# Designing a minibinder against a Chlorobiales DUF4440 protein

The target is a DUF4440 domain-containing protein from Chlorobiales, and the binder is a 65-residue miniprotein.

Target sequence: MKVFLFLGLCGVLCADVRAQTDAGEAILAVLEAQVADWNRGDVRAFMRGYKVSDSTTFVSARGVEQGYEKILQRYLRSYPNAAAMGELKFEGLRVWLLSERHAVVNGQFVLTRRVASGNEERLSGYFTLLFEKTHEGWKIIVDHTS

Starting design: DMIYRILLRILSYLRRAEDRLDRELKKNPGNKVIKALIAIVRAMKYAVEDKMDEIDRANGRPPPP

This is the structural model for those sequences.
């Protein structure tokens, strides 16, 4: 029996699983930080989840927009204050590690806020995020939200 | 519905114009004419977005986070 070969293979497989788990947890931590930042009304902190790059991309029903600064201006204009931002939750998050440096996250957002009439408004939708591991941690490089 | 589709087309054109002007400004960072054109295109883009936001809110479609 080649016990040494079997134990070596088990050790490699266990190390790979732990590295994948750590990456998944780090990505989810970025999203959790974004939710916390949003729920305290801090759009600029929320934007730290995105990579600062001219190539960072936002896709929506209005089309494709590229550039970190353009995405930031989208959020600042659409959400000028805490009342407009409301309360954000993410649900059904699934992380798909494509490589050591790239991952896909699919999920659902739920946004709740009080509108001018005094009624409570609830909005939900789905997103697909492409993450890249940078020297500053995991960052969103493509956001497709519907 | 028809108005919203027209605004989508205008927005697409304004975004492409902005991207082209941004590239031209990188080639000539001090060009005052390019800077003025970018400011005009952005103002038009924001006006279109504001109108689309108004329509979306009236139809129960606020912007997603």

All structures and binding outcomes here are computational estimates, not measurements.

The starting design has two helices and a proline-rich tail. Both helices touch R62, in a target loop, and E65, on a target strand. Helix 1 also reaches the target's K70 and D54, while helix 2 meets its R77. The tail ends among the target's W38, L88 and F109.

Each mutant changes one binder residue in the current lead, the best design so far, and is compared with that lead. The starting design holds this role first.

## The helices and the tail tip

The binder's M52, in helix 2, rests against target R62. What does M52L do?

Result: Predicted binding is about the same. Leucine keeps the contact, so another nonpolar side chain of similar size seems able to cover the arginine's hydrocarbon stem.

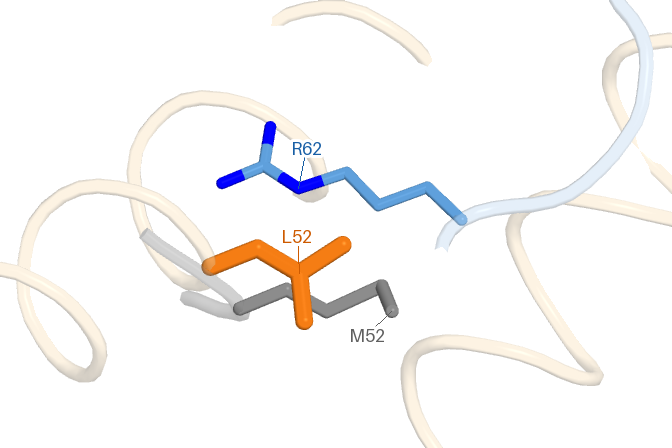
M52L beside target R62, with the old side chain in gray, the new one in orange and the target in blue. In every panel, a dashed line is a polar contact in that particular model; the text counts only contacts that most of the models share.

In helix 1, the binder's L11 also lies against target R62. How does L11I fare?

Result: The mutation is predicted to leave binding essentially unchanged. Isoleucine only grazes R62, suggesting that a snug fit here is not essential.

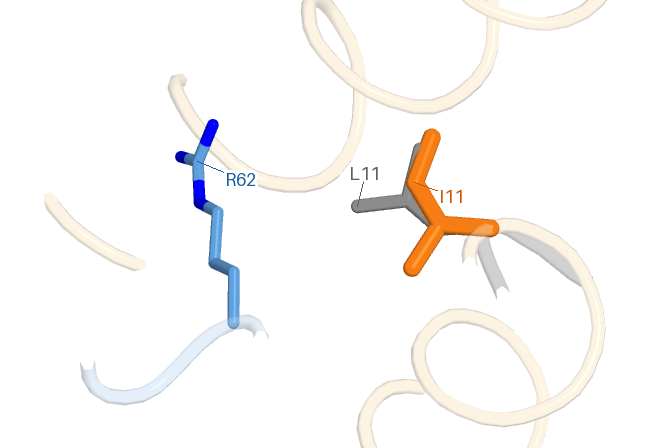
L11I beside target R62.

The binder's K26, in helix 1, forms a salt bridge with target D54. What follows from K26H?

Result: No real change in binding is predicted. The shorter, mostly neutral histidine makes no lasting target contact, so this design appears to manage without the bridge.

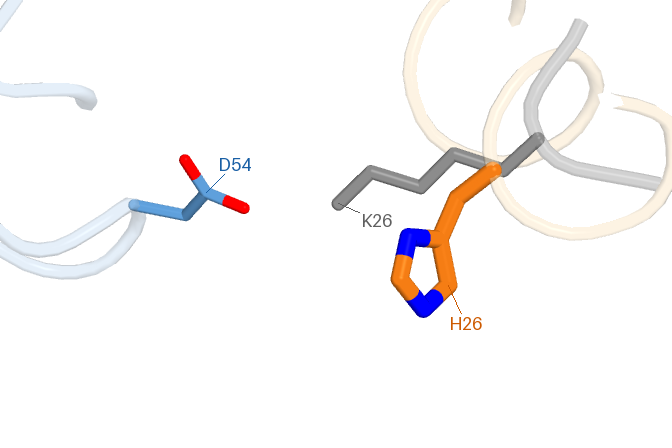
K26H and target D54.

At the tail's tip, the binder's P65 touches target W38, L88 and F109 and makes a backbone hydrogen bond to Y75. What about P65I?

Result: Predicted binding holds level. Isoleucine sits against target Y75 and F109, while the binder's P64 loses contacts and its E49 and D53 gain salt bridges to target R74. The gains and losses may cancel.

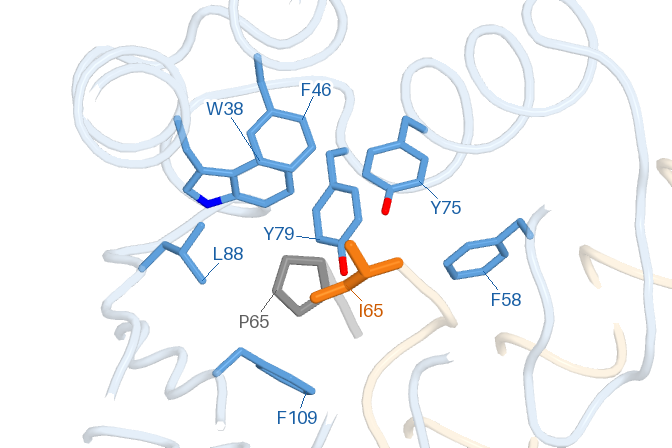
P65I among target residues including W38, Y75, L88 and F109.

The binder's D56, in helix 2, pairs with the charge of target R62. What happens with D56G?

Result: Binding is predicted to stay much as it is. Glycine loses the salt bridge, but the binder's D53 and R57 gain hydrogen bonds to target S78, which may compensate.

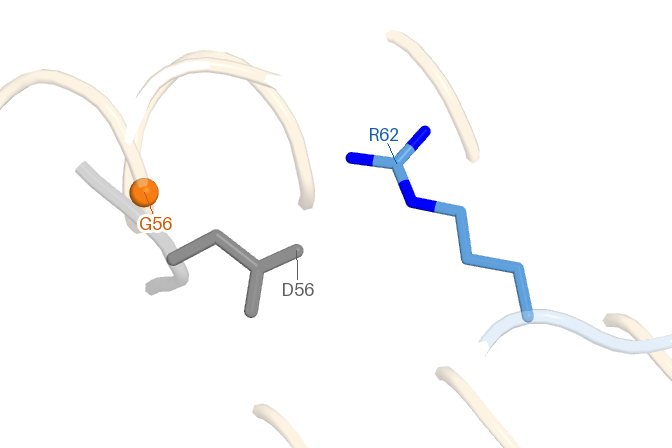
D56G beside target R62.

The binder's L8, in helix 1, leans on target R62. What is the effect of L8D?

Result: The mutation is predicted to impair binding severely, and no reliable pose emerges. Although aspartate could in principle pair with arginine, this position probably needs the nonpolar surface that leucine supplies.

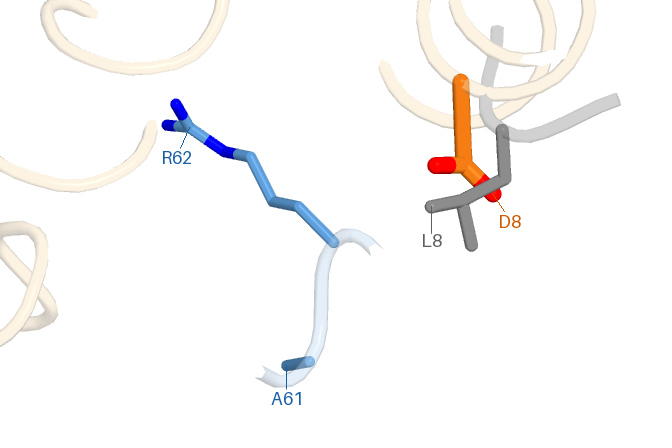
L8D near target A61 and R62.

In helix 2, the binder's E49 forms a salt bridge with target R77 but lies near the like charge of target E65. How does E49Q compare?

Result: Predicted binding hardly moves. Glutamine only brushes target R62 and E65. Removing the charge gives up an attraction and a repulsion together, and these may balance.

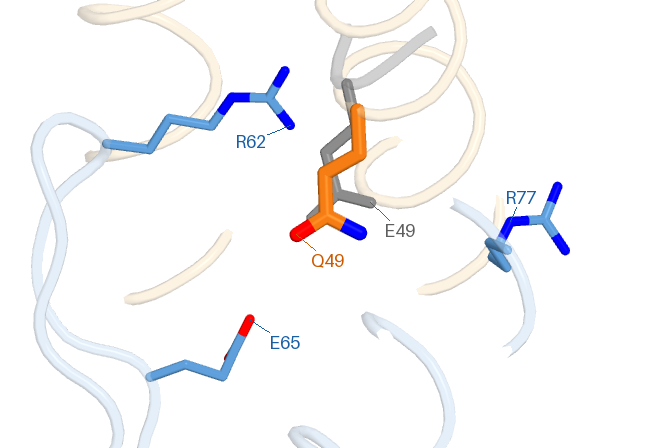
E49Q with target R62, E65 and R77.

What if that same glutamate, between target R77 and E65, undergoes E49L?

Result: This mutation is predicted to impair binding. Leucine makes only slight contact with target R62. Since glutamine is tolerated, the likely problem is a nonpolar group in charged surroundings.

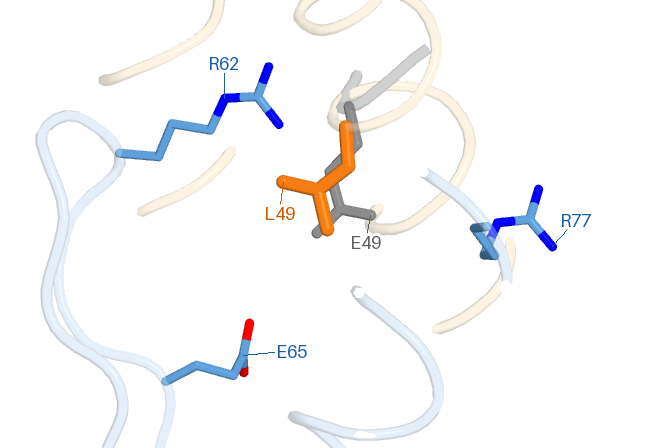
E49L with target R62, E65 and R77.

The binder's L11 still rests on target R62. What does L11R bring?

Result: A large loss of binding is predicted, with no dependable pose. Isoleucine preserves the nonpolar character of this position, whereas arginine presumably brings a repelling positive charge up to R62.

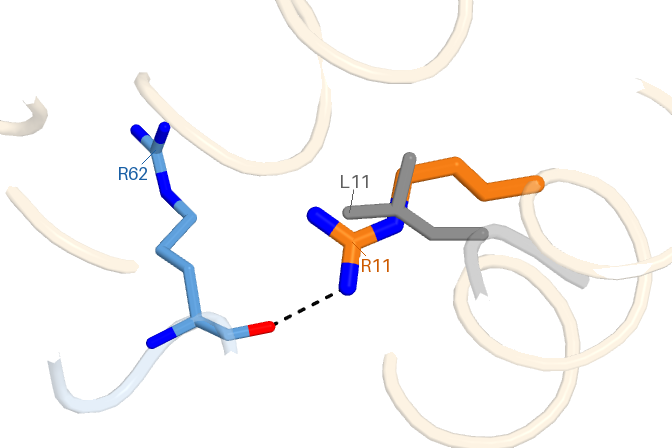
L11R beside target R62.

## The tail pocket and the target's helical face

The binder's P65 sits among target W38, L88 and F109, with its backbone bond to Y75. How does P65F fare?

Result: P65F is predicted to improve binding and joins the current lead. Phenylalanine keeps those contacts, adds packing against target F46 and Y75, and gains a backbone hydrogen bond to R74. A large ring probably suits this aromatic pocket better than proline or isoleucine does.

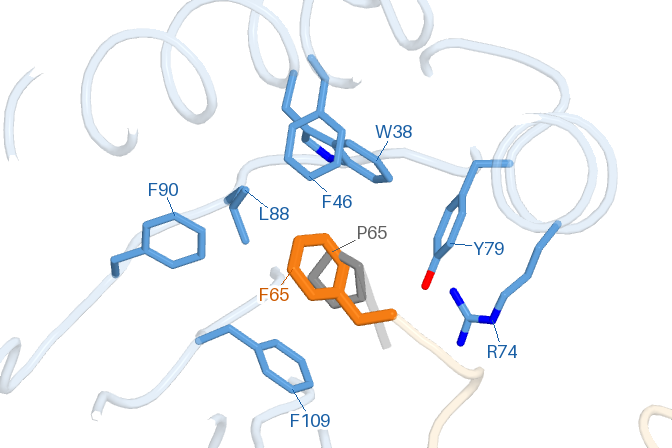
P65F among target residues including W38, F46, L88 and F109.

The binder's Y46, in helix 2, lies against target R77 and shares a backbone hydrogen bond with it. What does Y46Q do?

Result: The change is predicted to impair binding. Glutamine still touches R77, but the hydrogen bond disappears, as does that between the binder's F65 and target R74. An aromatic ring may be the better surface for arginine's flat, charged end.

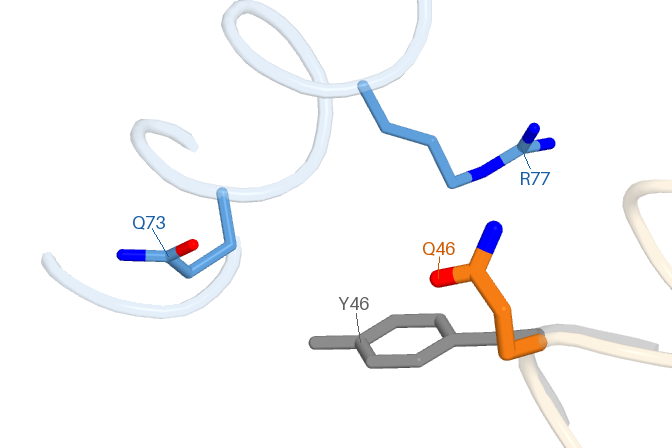
Y46Q near target Q73 and R77.

In helix 1, the binder's E18 touches target K70 and sits close to the negative charge of target E65. What comes of E18W?

Result: Binding is predicted to improve, and E18W is carried forward. Tryptophan lies against K70, probably offering the lysine a broad surface while removing the repulsion from E65. The binder's E49 and D53 gain salt bridges to target R74, although its F65 moves away from target W38, F46 and L88.

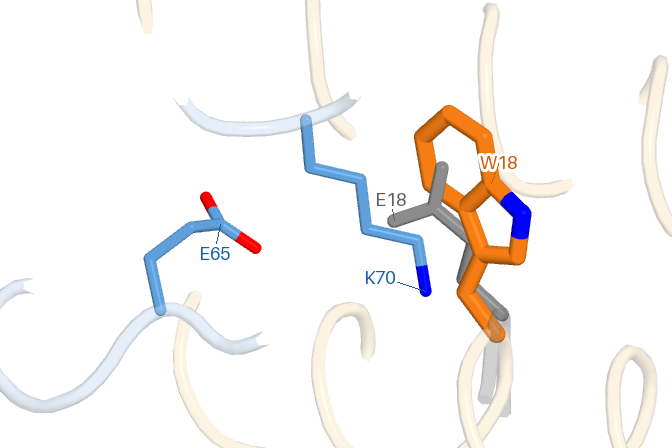
E18W with target E65 and K70.

Next door, the binder's D19 forms a salt bridge with target K70. What is the effect of D19N?

Result: This mutation is predicted to improve binding, so the current lead now carries P65F/E18W/D19N. Asparagine hydrogen-bonds to target K70 and to the backbone of Q66. Its amide can donate a hydrogen bond, unlike charged aspartate, and the binder's D22 remains to pair with K70, which may explain the gain.

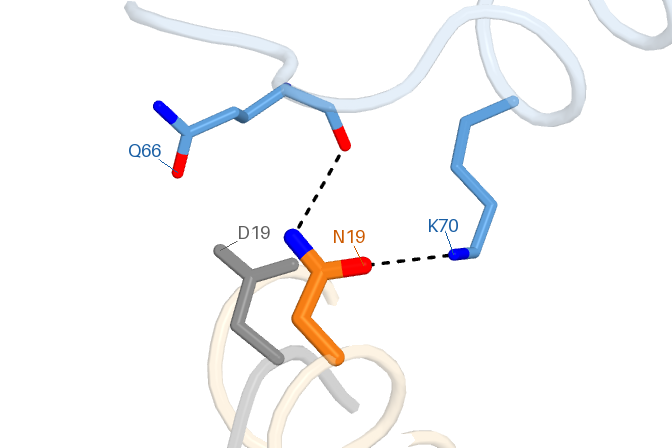
D19N with target Q66 and K70.

## Around the target's D54 and R62 loops

The binder's K26 still forms its salt bridge with target D54. What does K26H do in the current lead?

Result: Here it is predicted to impair binding. Histidine again has no steady partner, but now the salt bridges to target R74 and the contact between the binder's L11 and target R62 also vanish. K26 may help hold this lead's arrangement, so a mutation that is neutral in one design can be costly in another.

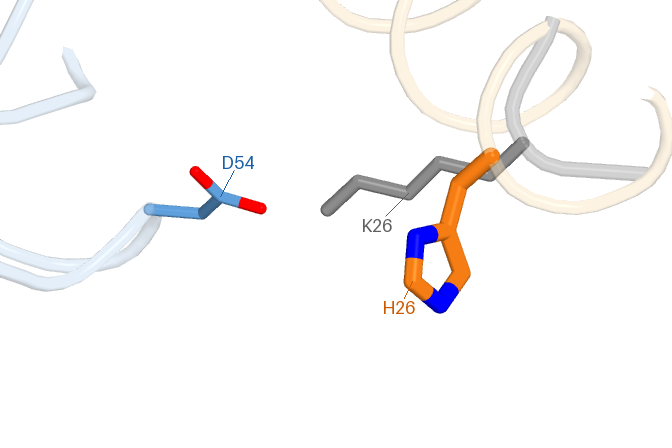
K26H and target D54.

The binder's M52 continues to lie against target R62. How does M52K compare?

Result: The mutation is predicted to impair binding greatly, and the binder cannot be placed with confidence. Unlike methionine or leucine, lysine carries a positive charge, which probably repels R62.

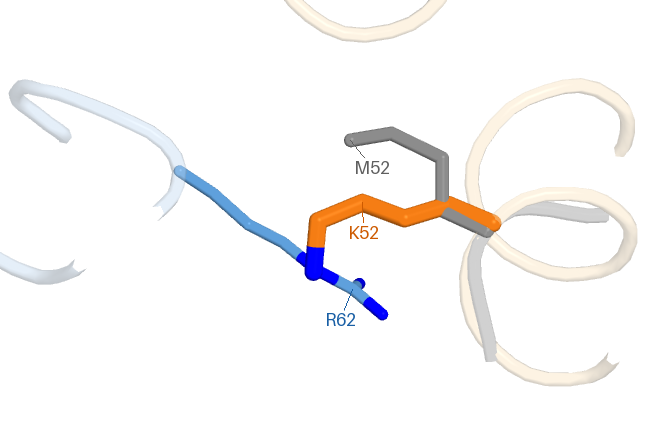
M52K beside target R62, with the mutant laid onto the earlier design's pose.

The binder's E49, still near target E65, now forms salt bridges with both R74 and R77. What happens with E49A?

Result: A steep drop in binding is predicted. Alanine scarcely reaches target R62 and R77, and the binder's D53 also loses its bridge to R74. Together with the glutamine and leucine mutants, this suggests a need for a long polar side chain, whose charge may matter more in this lead.

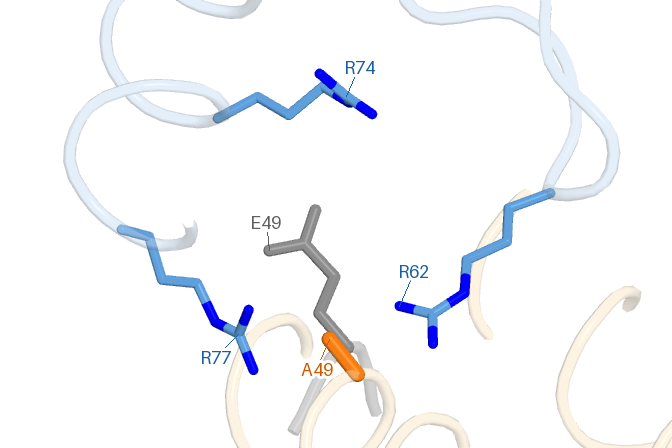
E49A with target R62, R74 and R77.

The binder's D56 retains its salt bridge to target R62. What about D56N?

Result: D56N is predicted to impair binding sharply. Asparagine only skims R62, and the binder's L11, N19 and E49 lose contacts with target R62, Q66 and R74, respectively. Glycine is tolerated in the starting design, so the charge may matter only in this lead's arrangement, though the contacts do not settle the point.

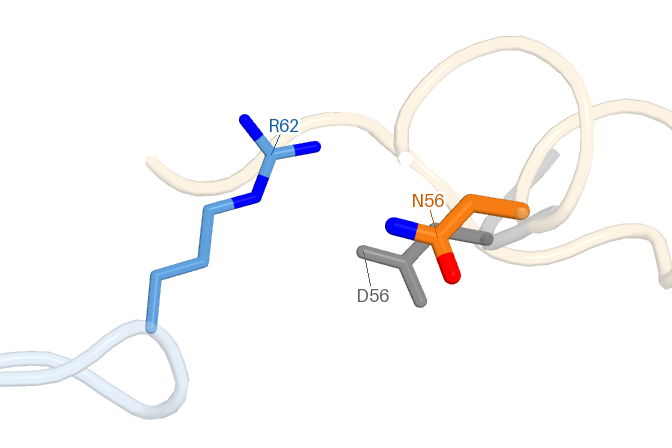
D56N beside target R62.

In helix 1, the binder's R15 hydrogen-bonds to the backbone of target R62, touches V64 and E65, and forms a salt bridge with E65. What does R15L do?

Result: Predicted binding falls heavily. Leucine rests on target G63 and E65 but can make neither polar bond, and helix 2 loses its bridges to target R74. The arginine probably anchors helix 1 to this loop and strand.

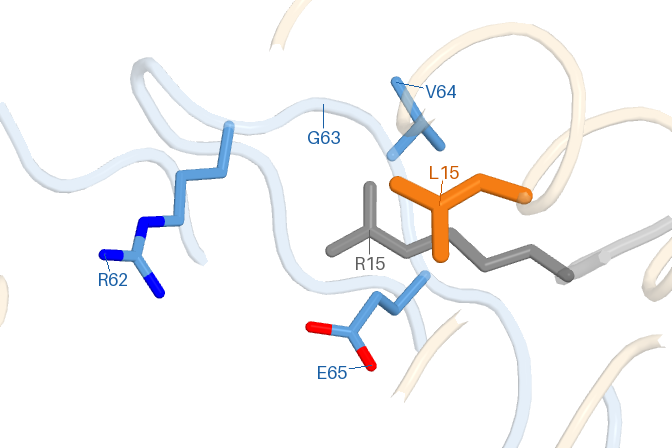
R15L with target R62, G63, V64 and E65.

## What this target wants from a binder

The best design is E18W/D19N/P65F. It is predicted to bind far better than the starting design, and its modelled interface is a confident one.

Final sequence: DMIYRILLRILSYLRRAWNRLDRELKKNPGNKVIKALIAIVRAMKYAVEDKMDEIDRANGRPPPF

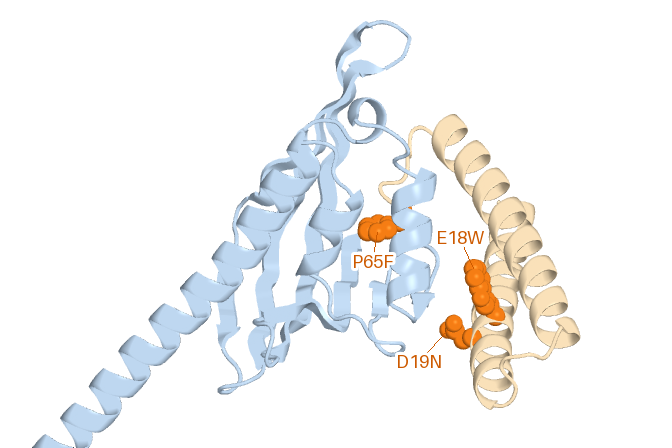
The final complex, with the target in pale blue, the binder in pale orange and the side chains that differ from the start as orange spheres.

Around target R62, the predictions favor nonpolar side chains at binder positions 8, 11 and 52, with aspartate retained at 56. Isoleucine at 11 and leucine at 52 are tolerated in the starting design. Along helix 1, they favor arginine at 15 for the target's R62 backbone and E65, tryptophan at 18 against K70, asparagine at 19 for Q66 and K70, and lysine at 26 for D54.

Facing the target's R74 and R77, they favor tyrosine at binder position 46 and a long polar residue at 49, with glutamate the safest choice. The binder's D22, K45, D50 and D53 also form salt bridges, but their importance is untested. At the tail's tip, phenylalanine is preferred, and in the final model it rests against target F58, R74 and Y75.

The predictions argue against a charge at binder position 8, a positive charge at 11 or 52, a nonpolar residue at 15 or 49, and loss of the ring at 46. They also favor keeping the salt bridges at 26 and 56, which appear dispensable in the starting design but not in the improved one.